Mutating an antibody Fv against 8-oxo-dGTP diphosphatase

The target is 8-oxo-dGTP diphosphatase from Candidatus Roizmanbacteria: MLDKYHIVLAVGAFIVDREKRLLIVKKSPQEKIDGGLWTIPGGKVDPNEPIIDALLRETLEEVNLKIKPVRWIGEDVFESSGYFYHAQHFLCKAYQCNVTLEKNLTDYHWLKKSEVEKFEFPVNIKKRILEIL

The starting Fv, numbered sequentially along each chain, is: VH: QVQLVQSGAEVKKPGASVKVSCKASGYTYYHPIMHWVRQAPGQGLEWMGYIFLTSDYAKYHQNFKDRVTMTRDTSISTAYMELSRLRSDDTAVYYCARQGLPFDFFDFFSYWGQGTTVTVSS VL: DIVMSQSPSSLSASVGDRVTITCKSSQSLLYDFLDKNALAWYQQKPGKSPKLLIYWADKLESGVPDRFSGSGSGTDFTLTISSLQPEDFATYYCQQSLTPVTFGQGTKLEIK

The two are predicted to dock like this:
Amino acid sequence: MLDKYHIVLAVGAFIVDREKRLLIVKKSPQEKIDGGLWTIPGGKVDPNEPIIDALLRETLEEVNLKIKPVRWIGEDVFESSGYFYHAQHFLCKAYQCNVTLEKNLTDYHWLKKSEVEKFEFPVNIKKRILEIL
Amino acid sequence: QVQLVQSGAEVKKPGASVKVSCKASGYTYYHPIMHWVRQAPGQGLEWMGYIFLTSDYAKYHQNFKDRVTMTRDTSISTAYMELSRLRSDDTAVYYCARQGLPFDFFDFFSYWGQGTTVTVSS
Amino acid sequence: DIVMSQSPSSLSASVGDRVTITCKSSQSLLYDFLDKNALAWYQQKPGKSPKLLIYWADKLESGVPDRFSGSGSGTDFTLTISSLQPEDFATYYCQQSLTPVTFGQGTKLEIK
């Protein structure tokens, strides 16, 4: 009945600082989804994990930042490898700017609006960046 | 009232492992992170790491990362800290500790377990 | 790790005295985007768990007597007990949480 709907819940953190710069990270080329592209911090929600806990955990894990979630900004839905991904995106304020990357990420940048075209993003992520900045 | 209740004292020989438990109770609200801190006799406090009670993510201090494993069982609101390859200088009181305020990670520990004494002797 | 240095290592004082304990960090504890310092003070009595007294360098934890206060910013912080009581003899620790947590070495307060 529902055996063809393998749903993965995910979160994304659009983290801004006081100067309205957005944190972007570069994925390792070896990543299954969007490898080698620039994106925002985020990842899968674990079973029985509240979405906000996942958002806070992923930002600590991937970029070592403490953040304040401000508001939901939207959902991206896509298929990959037989799974339906539902990514919930939140606008977040950063408390600190010192980034330490997890091994899956190769670089980071605090992005200004004027710089958006200098980086390669997944289409849906770029659309949301342009809406935020 | 939030309470953290830890397992009882342990005596171990060098080379053994110890697993300390910390059960959280009190239902007003929960911060998702449990920290572990130890204190050797006559010494100060030493942070060991933390684990999310709602996921598998843990972060360990560099001094412990190849000997410590932190786990949890969310069905009984319990965190565990296992330290392997014990040495005599691992003799200490081991505490679990938790922040009181939800929705931020400023790591000011309002709640502490009562402590678990681990003695490592030949 | 950020090193936290407390001074003095120990002191003796009488009931009613004003007591100050200092804590110095190897780096500023001021958050980049929040005008708050990532510093706390704890009291620990023999055989007991630490008890949070002060957070954000100067905010009093609920249930802590108002004779306790904290001050300072950046790298230099002070815990003050305005009128020492018999129950205040203990060891006091400062703690930073800007990076992975570290504690000061402690200050033992003895009451004469």
């Amino acid at each position: 009945m529902l055996d063809k709907y393998h749903i993965v819940l995910a979160v994304g953190a659009f983290i801004v600082d006081r100067e309205k710069r957005l944190l972007i990270v570069k994925k390792s080329p070896q990543e299954k989804i969007d490898g080698g592209l620039w994106t925002i911090p985020g990842g899968k929600v674990d079973p029985n994990e509240p979405i906000i806990d996942a958002l806070l955990r992923e930002t600590l894990e991937e970029v070592n930042l403490k953040i304040k979630p401000v508001r939901w900004i939207g959902e991206d839905v896509f298929e990959s490898s037989g799974y339906f991904y539902h990514a919930q995106h939140f606008l977040c304020k950063a408390y600190q700017c010192n980034v330490t990357l997890e091994k899956n990420l190769t670089d980071y940048h605090w992005l200004k609006k004027s710089e958006v075209e200098k980086f390669e993003f997944p289409v849906n992520i770029k659309k949301r960046i342009l809406e935020i900045l | 009232q939030v309470q953290l209740v830890q397992s009882g004292a342990e005596v171990k020989k060098p080379g053994a492992s110890v697993k300390v438990s910390c059960k959280a109770s009190g239902y007003t609200y929960y911060h998702p992170i449990m920290h572990w801190v130890r204190q050797a006799p006559g010494q100060g406090l030493e942070w060991m790491g933390y684990i999310f009670l709602t996921s598998d993510y843990a972060k360990y201090h560099q001094n412990f990362k190849d000997r410590v494993t932190m786990t949890r069982d969310t069905s009984i609101s319990t965190a565990y800290m296992e330290l392997s390859r014990l040495r005599s200088d691992d003799t200490a009181v081991y505490y679990c500790a938790r922040q009181g305020l939800p929705f931020d990670f400023f790591d000011f520990f309002s709640y502490w377990g009562q402590g678990t004494t681990v003695t490592v002797s030949s | 790790d950020i090193v936290m240095s407390q001074s003095p290592s120990s002191l003796s004082a009488s009931v009613g005295d004003r007591v100050t304990i200092t804590c110095k960090s190897s780096q500023s504890l001021l958050y980049d985007f929040l005008d708050k310092n990532a510093l706390a003070w704890y009291q620990q009595k023999p055989g007991k768990s630490p008890k949070l007294l002060i957070y954000w360098a100067d905010k009093l934890e609920s249930g802590v007597p108002d004779r306790f206060s904290g001050s300072g910013s950046g790298t230099d912080f002070t815990l003050t007990i305005s009128s020492l009581q018999p129950e205040d003899f203990a060891t006091y620790y400062c703690q930073q949480s800007l990076t992975p947590v570290t504690f000061g070495q402690g200050t033992k307060l003895e009451i004469k």

None of these antibodies has been made or assayed, so every structure and binding effect described here is a prediction.

Round 1 makes light-chain L34I in CDR-L1, and predicted affinity increases sharply. Both side chains rest against target Y95. Isoleucine branches closer to the backbone and may shape the loop more suitably, but the contacts do not explain the gain; hydrogen bonds to target K66 and C97 are even lost elsewhere. This variant becomes the parent.

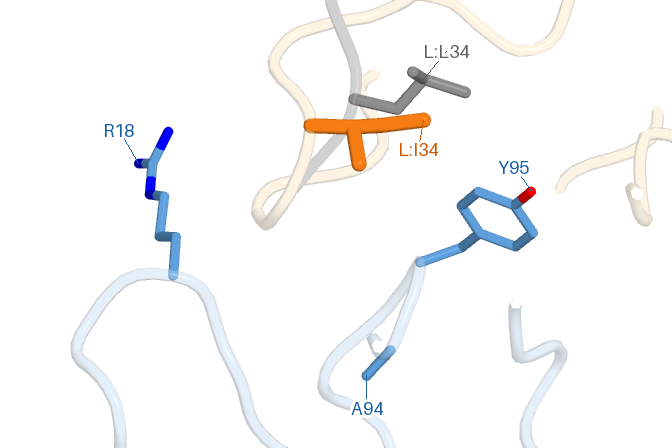
Light-chain L34I near target R18, A94 and Y95, with the old side chain gray, the new one orange and target residues blue. These views use one predicted model apiece and draw its polar contacts as dashes; the text follows the consensus of the predictions, so the two can differ.

Round 2, heavy-chain F103D in CDR-H3, leaves predicted binding about the same. The phenylalanine lies against target I52, whereas aspartate finds no lasting partner. That hydrophobic contact appears to be worth little, and the parent is kept.

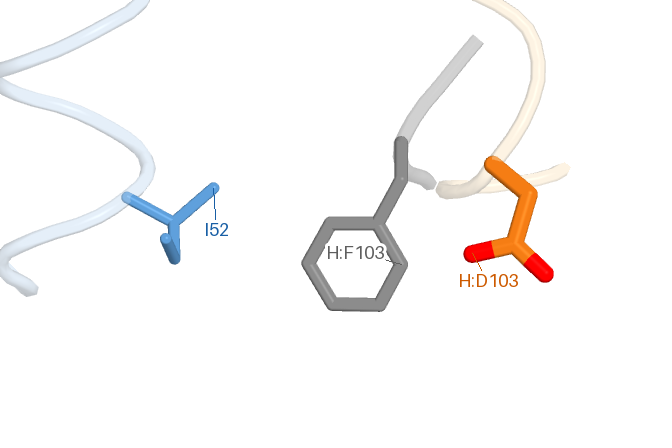
Heavy-chain F103D beside target I52.

In round 3, light-chain Y31M is predicted to bind worse. This CDR-L1 tyrosine hydrogen-bonds to target K66 and packs against Y95 and Q96. Methionine keeps the packing but has no hydroxyl, and the loss of the hydrogen bond is a likely cost. Nearby, light-chain F33 also trades target Q96 and C97 for K93.

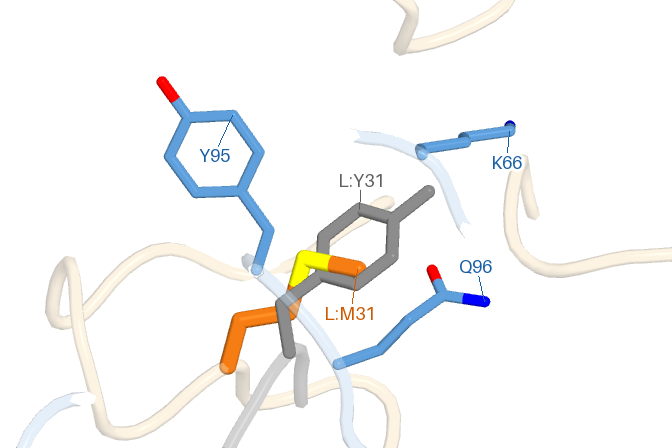
Light-chain Y31M with target K66, Y95 and Q96.

Round 4 tries light-chain F33Q, which comes out ahead in the prediction. The phenylalanine sits among target D17 and A94 through C97. Glutamine retains these neighbors, reaches target R18 and hydrogen-bonds to its backbone, while its own main chain bonds to that of target Y95. A slender amide seems to suit a site that offers backbone polar groups. The mutation is carried forward.

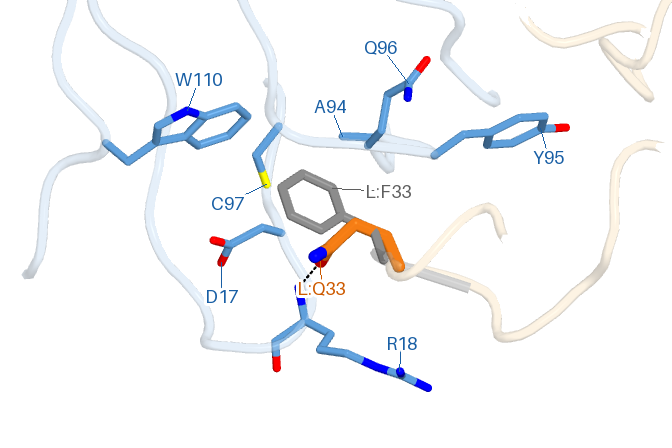
Light-chain F33Q among target D17, R18, A94, Y95, Q96 and C97.

Light-chain Q33W, in round 5, is computed to be unfavorable. Tryptophan still touches target D17, R18 and Y95, but gives up A94, Q96, C97 and the hydrogen bonds that glutamine makes. Light-chain Y31 also loses its bond to target K66, and light-chain D35 its salt bridge to R18, suggesting that the bulky ring displaces the loop.

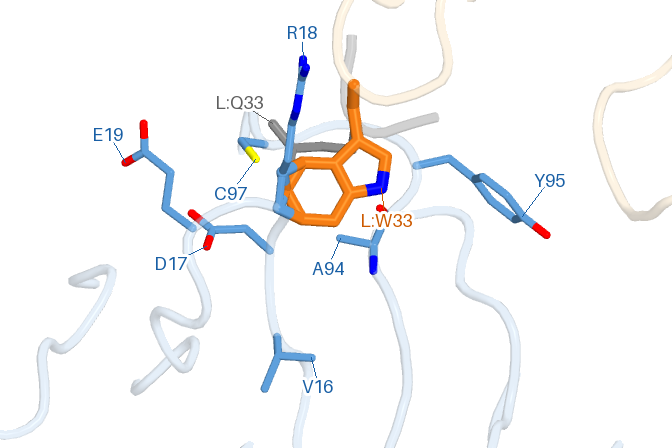
Light-chain Q33W near target D17, R18, A94, Y95 and C97.

Round 6 makes heavy-chain F52W in CDR-H2, with no appreciable change in predicted affinity. Phenylalanine covers L56, R57 and L60 on a target helix, and tryptophan extends to D53 as well. However, heavy-chain T54 loses its hydrogen bond to D53, and heavy-chain F105 its packing against target L60 and K66. Gains and losses may cancel, and F52 stays.

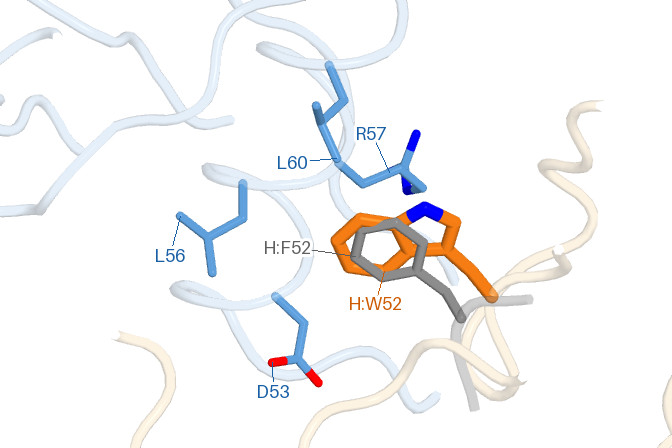
Heavy-chain F52W against target D53, L56, R57 and L60.

Round 7 combines heavy-chain Y57D/light-chain D35L and is predicted to bind far worse. In the parent, the CDR-H2 tyrosine lies across target R57 and E61, and the CDR-L1 aspartate pairs with target R18. The variant cannot be placed reliably on the target, so its contacts are unknown. Leucine cannot form the salt bridge, and aspartate might be repelled by E61, but neither mutation can be blamed separately.

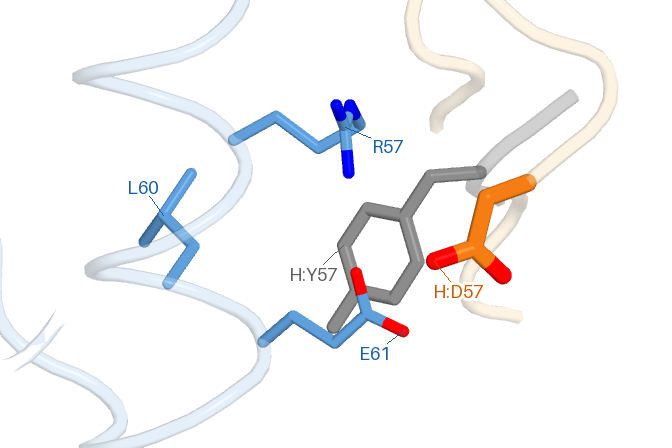
Heavy-chain Y57D, overlaid on the parent's pose, with target R57, L60 and E61.

In round 8, heavy-chain Y50W comes out level with the parent in the prediction. This CDR-H2 tyrosine only grazes target L60, while tryptophan packs against it. There seems to be room for a larger ring but little reward, and the mutation is not kept.

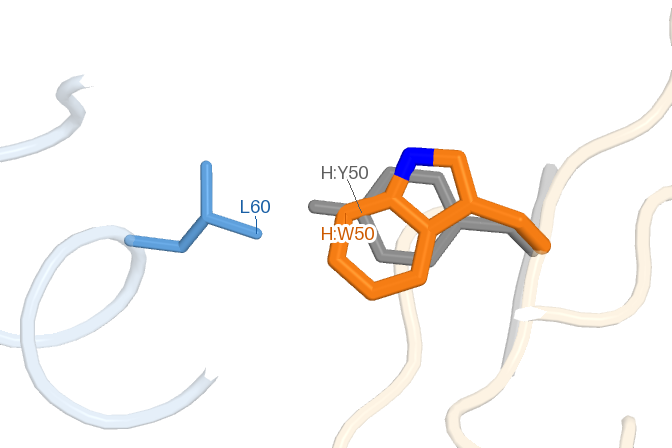
Heavy-chain Y50W beside target L60.

With heavy-chain Y57L in round 9, predicted affinity decreases. Leucine meets target R57 and E61 just as tyrosine does, so a change of partners is not the explanation. A flat aromatic ring may cover these long charged side chains better than a branched aliphatic group can.

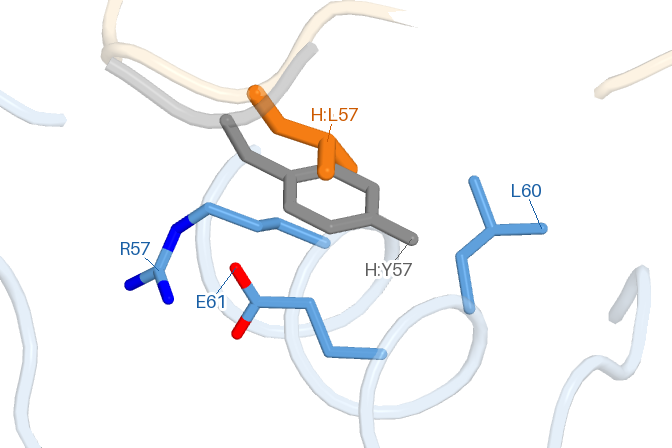
Heavy-chain Y57L with target R57, L60 and E61.

Round 10, heavy-chain Y50V/S55K, comes out behind in the prediction. Valine no longer reaches target L60. In place of a CDR-H2 serine that brushes target D46, E49 and R57, lysine forms a salt bridge with E61 but also presses its positive charge close to R57. Heavy-chain T54 loses its hold on target P50 and D53. Either mutation could be responsible.

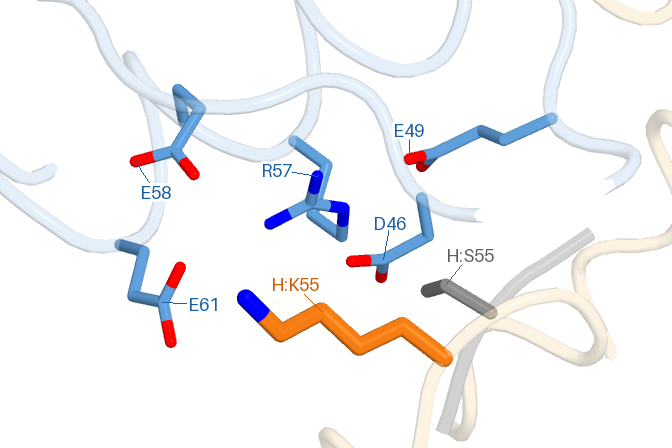
Heavy-chain S55K among target D46, E49, R57, E58 and E61.

Round 11 takes heavy-chain Y50V alone, and it too is computed to be unfavorable. The light contact with target L60 disappears, as does that between heavy-chain F103 and target I52. Valine thus carries a cost without the lysine. Since tryptophan is tolerated here, a large ring may help support the neighboring binder loops.

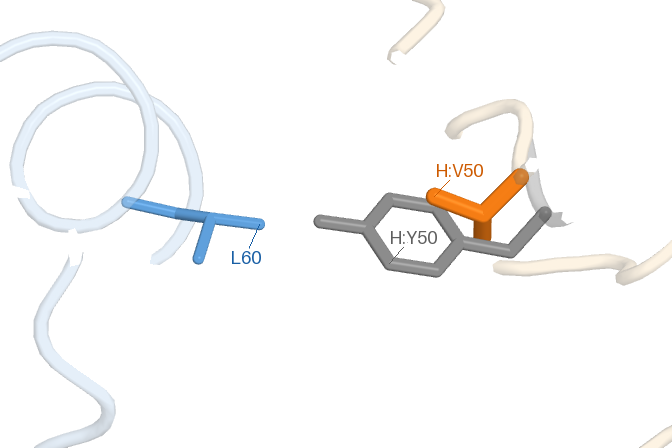
Heavy-chain Y50V beside target L60.

Round 12 pairs heavy-chain F103D/F106T in CDR-H3 and is predicted to bind far better. Residue 103 leaves target I52 and comes just within reach of K68. At 106, a phenylalanine with no stable contact gives way to a threonine that skims target K66. The clearest gain is at the unmutated heavy-chain D104, which now forms a salt bridge with K68 on a target strand. Shedding the rings may let a more acidic loop settle against these lysines. F103D alone was neutral in an earlier parent and F106T is not tried alone, so the credit belongs to the pair. Both enter the parent.

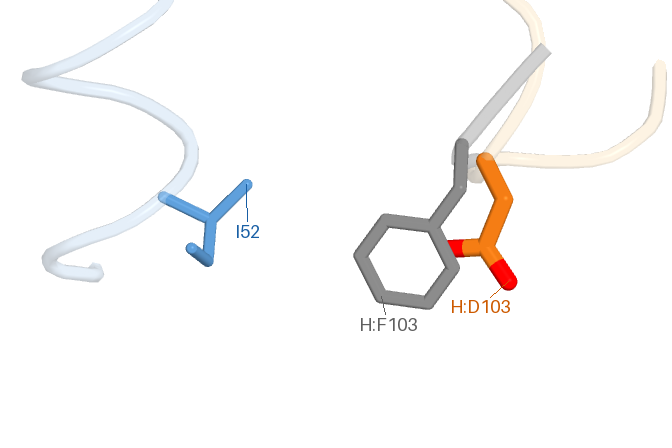
Heavy-chain F103D shown with target I52.

In round 13, light-chain I34N lowers predicted affinity. Isoleucine packs against target Y95, whereas asparagine makes only glancing contact with it and R18. The aromatic ring of Y95 probably prefers a nonpolar neighbor, even though an amide suits the adjacent light-chain position 33.

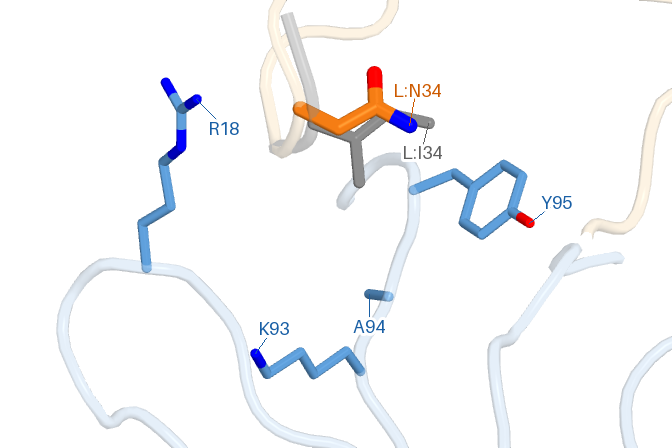
Light-chain I34N near target R18, K93, A94 and Y95.

Heavy-chain Y50S/S55E, in round 14, is computed to be strongly unfavorable. Serine at 50 falls short of target L60. Glutamate at 55 gains a salt bridge to target R57 but lies close to the negative D46, and heavy-chain F52 and T54 lose contacts with target L56, P50 and D53. With mixed charges on this surface, either sign at 55 meets a repelling neighbor. Removing the ring at 50 is probably costly too, and the two effects cannot be separated.

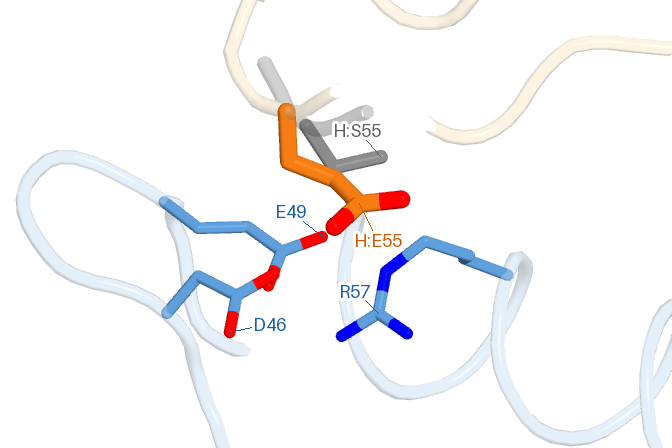
Heavy-chain S55E with target D46, E49 and R57.

Round 15 makes heavy-chain D107F in CDR-H3, and predicted affinity decreases. Phenylalanine can lie along target K66 but cannot replace the aspartate's salt bridge to it. The bridge from heavy-chain D104 to target K68 also breaks. New contacts elsewhere, including a hydrogen bond from D104 to target Y95, apparently do not make up for the lost charge pairing.

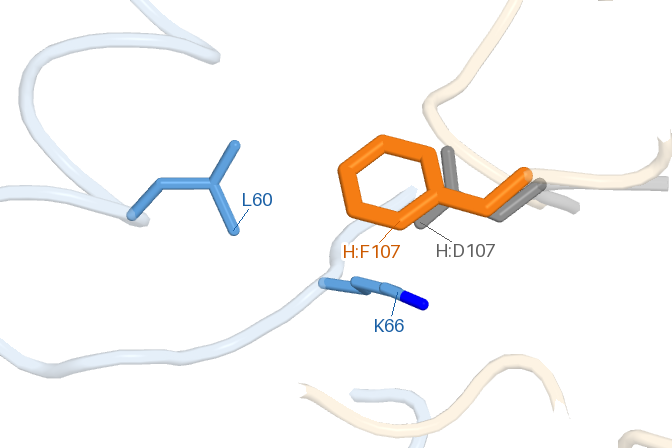
Heavy-chain D107F near target L60 and K66.

In round 16, heavy-chain T106W comes out behind in the prediction. Where threonine merely skims target K66, tryptophan packs against Y95, but heavy-chain F105 loses its backbone hydrogen bond to Y95 and heavy-chain D104 its salt bridge to target K68. This supports the inference that bulk at 106 keeps CDR-H3 from making its polar contacts.

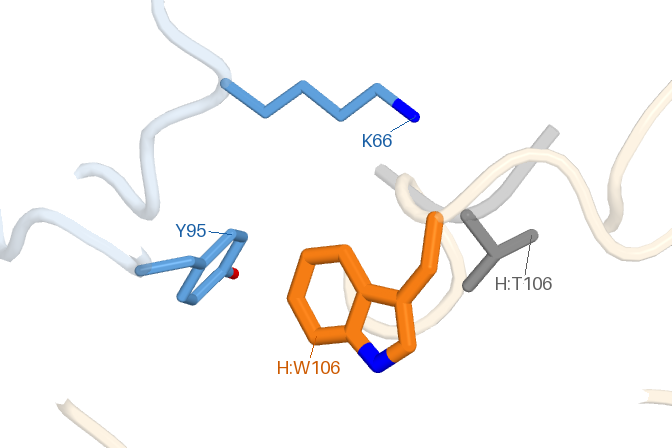
Heavy-chain T106W with target K66 and Y95.

Round 17, light-chain Y31L/Q33W, is predicted to bind much worse. Leucine keeps target Y95 but loses Q96 and the hydrogen bond to K66. Tryptophan lies against target D17, R18 and K93, abandoning A94 through C97 and the glutamine's hydrogen bonds. Q33W was already unfavorable alone, and Y31L removes the same hydroxyl as Y31M, so both plausibly contribute.

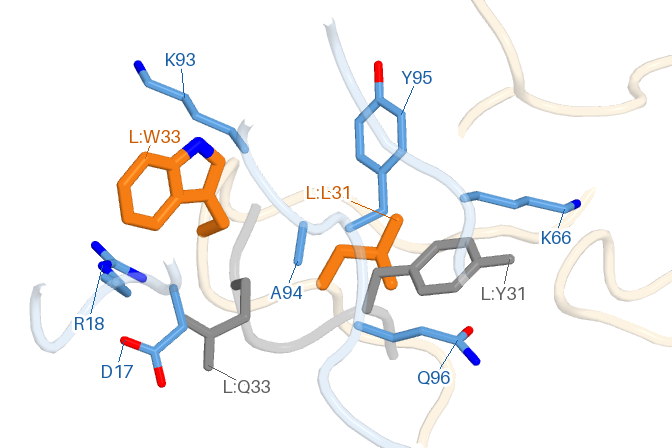
Light-chain Y31L/Q33W among target D17, R18, K66, K93, A94, Y95 and Q96.

The best design of the series is the round 12 variant, which carries light-chain F33Q/L34I and heavy-chain F103D/F106T. It is predicted to bind far better than the starting Fv, and its interface is modelled with confidence. Its sequence is: VH: QVQLVQSGAEVKKPGASVKVSCKASGYTYYHPIMHWVRQAPGQGLEWMGYIFLTSDYAKYHQNFKDRVTMTRDTSISTAYMELSRLRSDDTAVYYCARQGLPDDFTDFFSYWGQGTTVTVSS VL: DIVMSQSPSSLSASVGDRVTITCKSSQSLLYDQIDKNALAWYQQKPGKSPKLLIYWADKLESGVPDRFSGSGSGTDFTLTISSLQPEDFATYYCQQSLTPVTFGQGTKLEIK

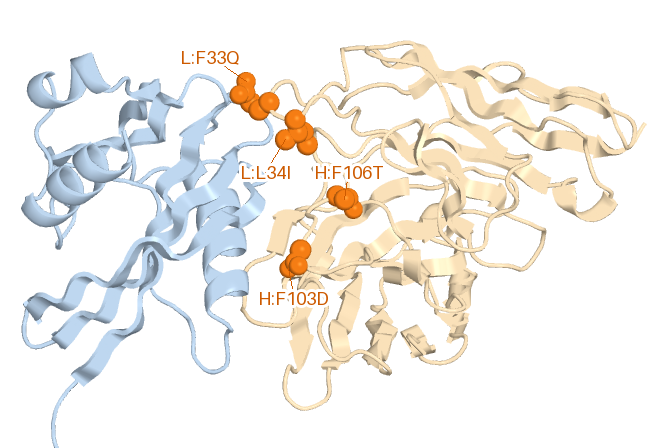
The final complex, with the target pale blue, the Fv pale orange and side chains that differ from the start as orange spheres.

Against the target loops around R18 and Y95, the predictions favor a CDR-L1 that combines hydrogen bonding with compact packing. That means light-chain tyrosine at 31 to reach target K66, glutamine at 33 to engage the target backbone, and isoleucine at 34 against Y95. Light-chain D35 pairs with target R18, although its contribution is not isolated. Tryptophan at 33, asparagine at 34 and loss of the tyrosine at 31 are disfavored.

Facing target K66 and K68, the predictions favor an acidic CDR-H3, with heavy-chain D104 and D107 forming salt bridges, F105 lying against target L60 and K66, and the smaller D103 and T106 alongside. Along the target helix from D53 to E61, they favor aromatic residues at heavy-chain 50, 52 and 57, with T54 hydrogen-bonding to D53. Small side chains at 50 are best avoided, and neither charge at 55 rescues them. Across the interface, added aromatic bulk brings no predicted gain, and it is disfavored where it costs a salt bridge.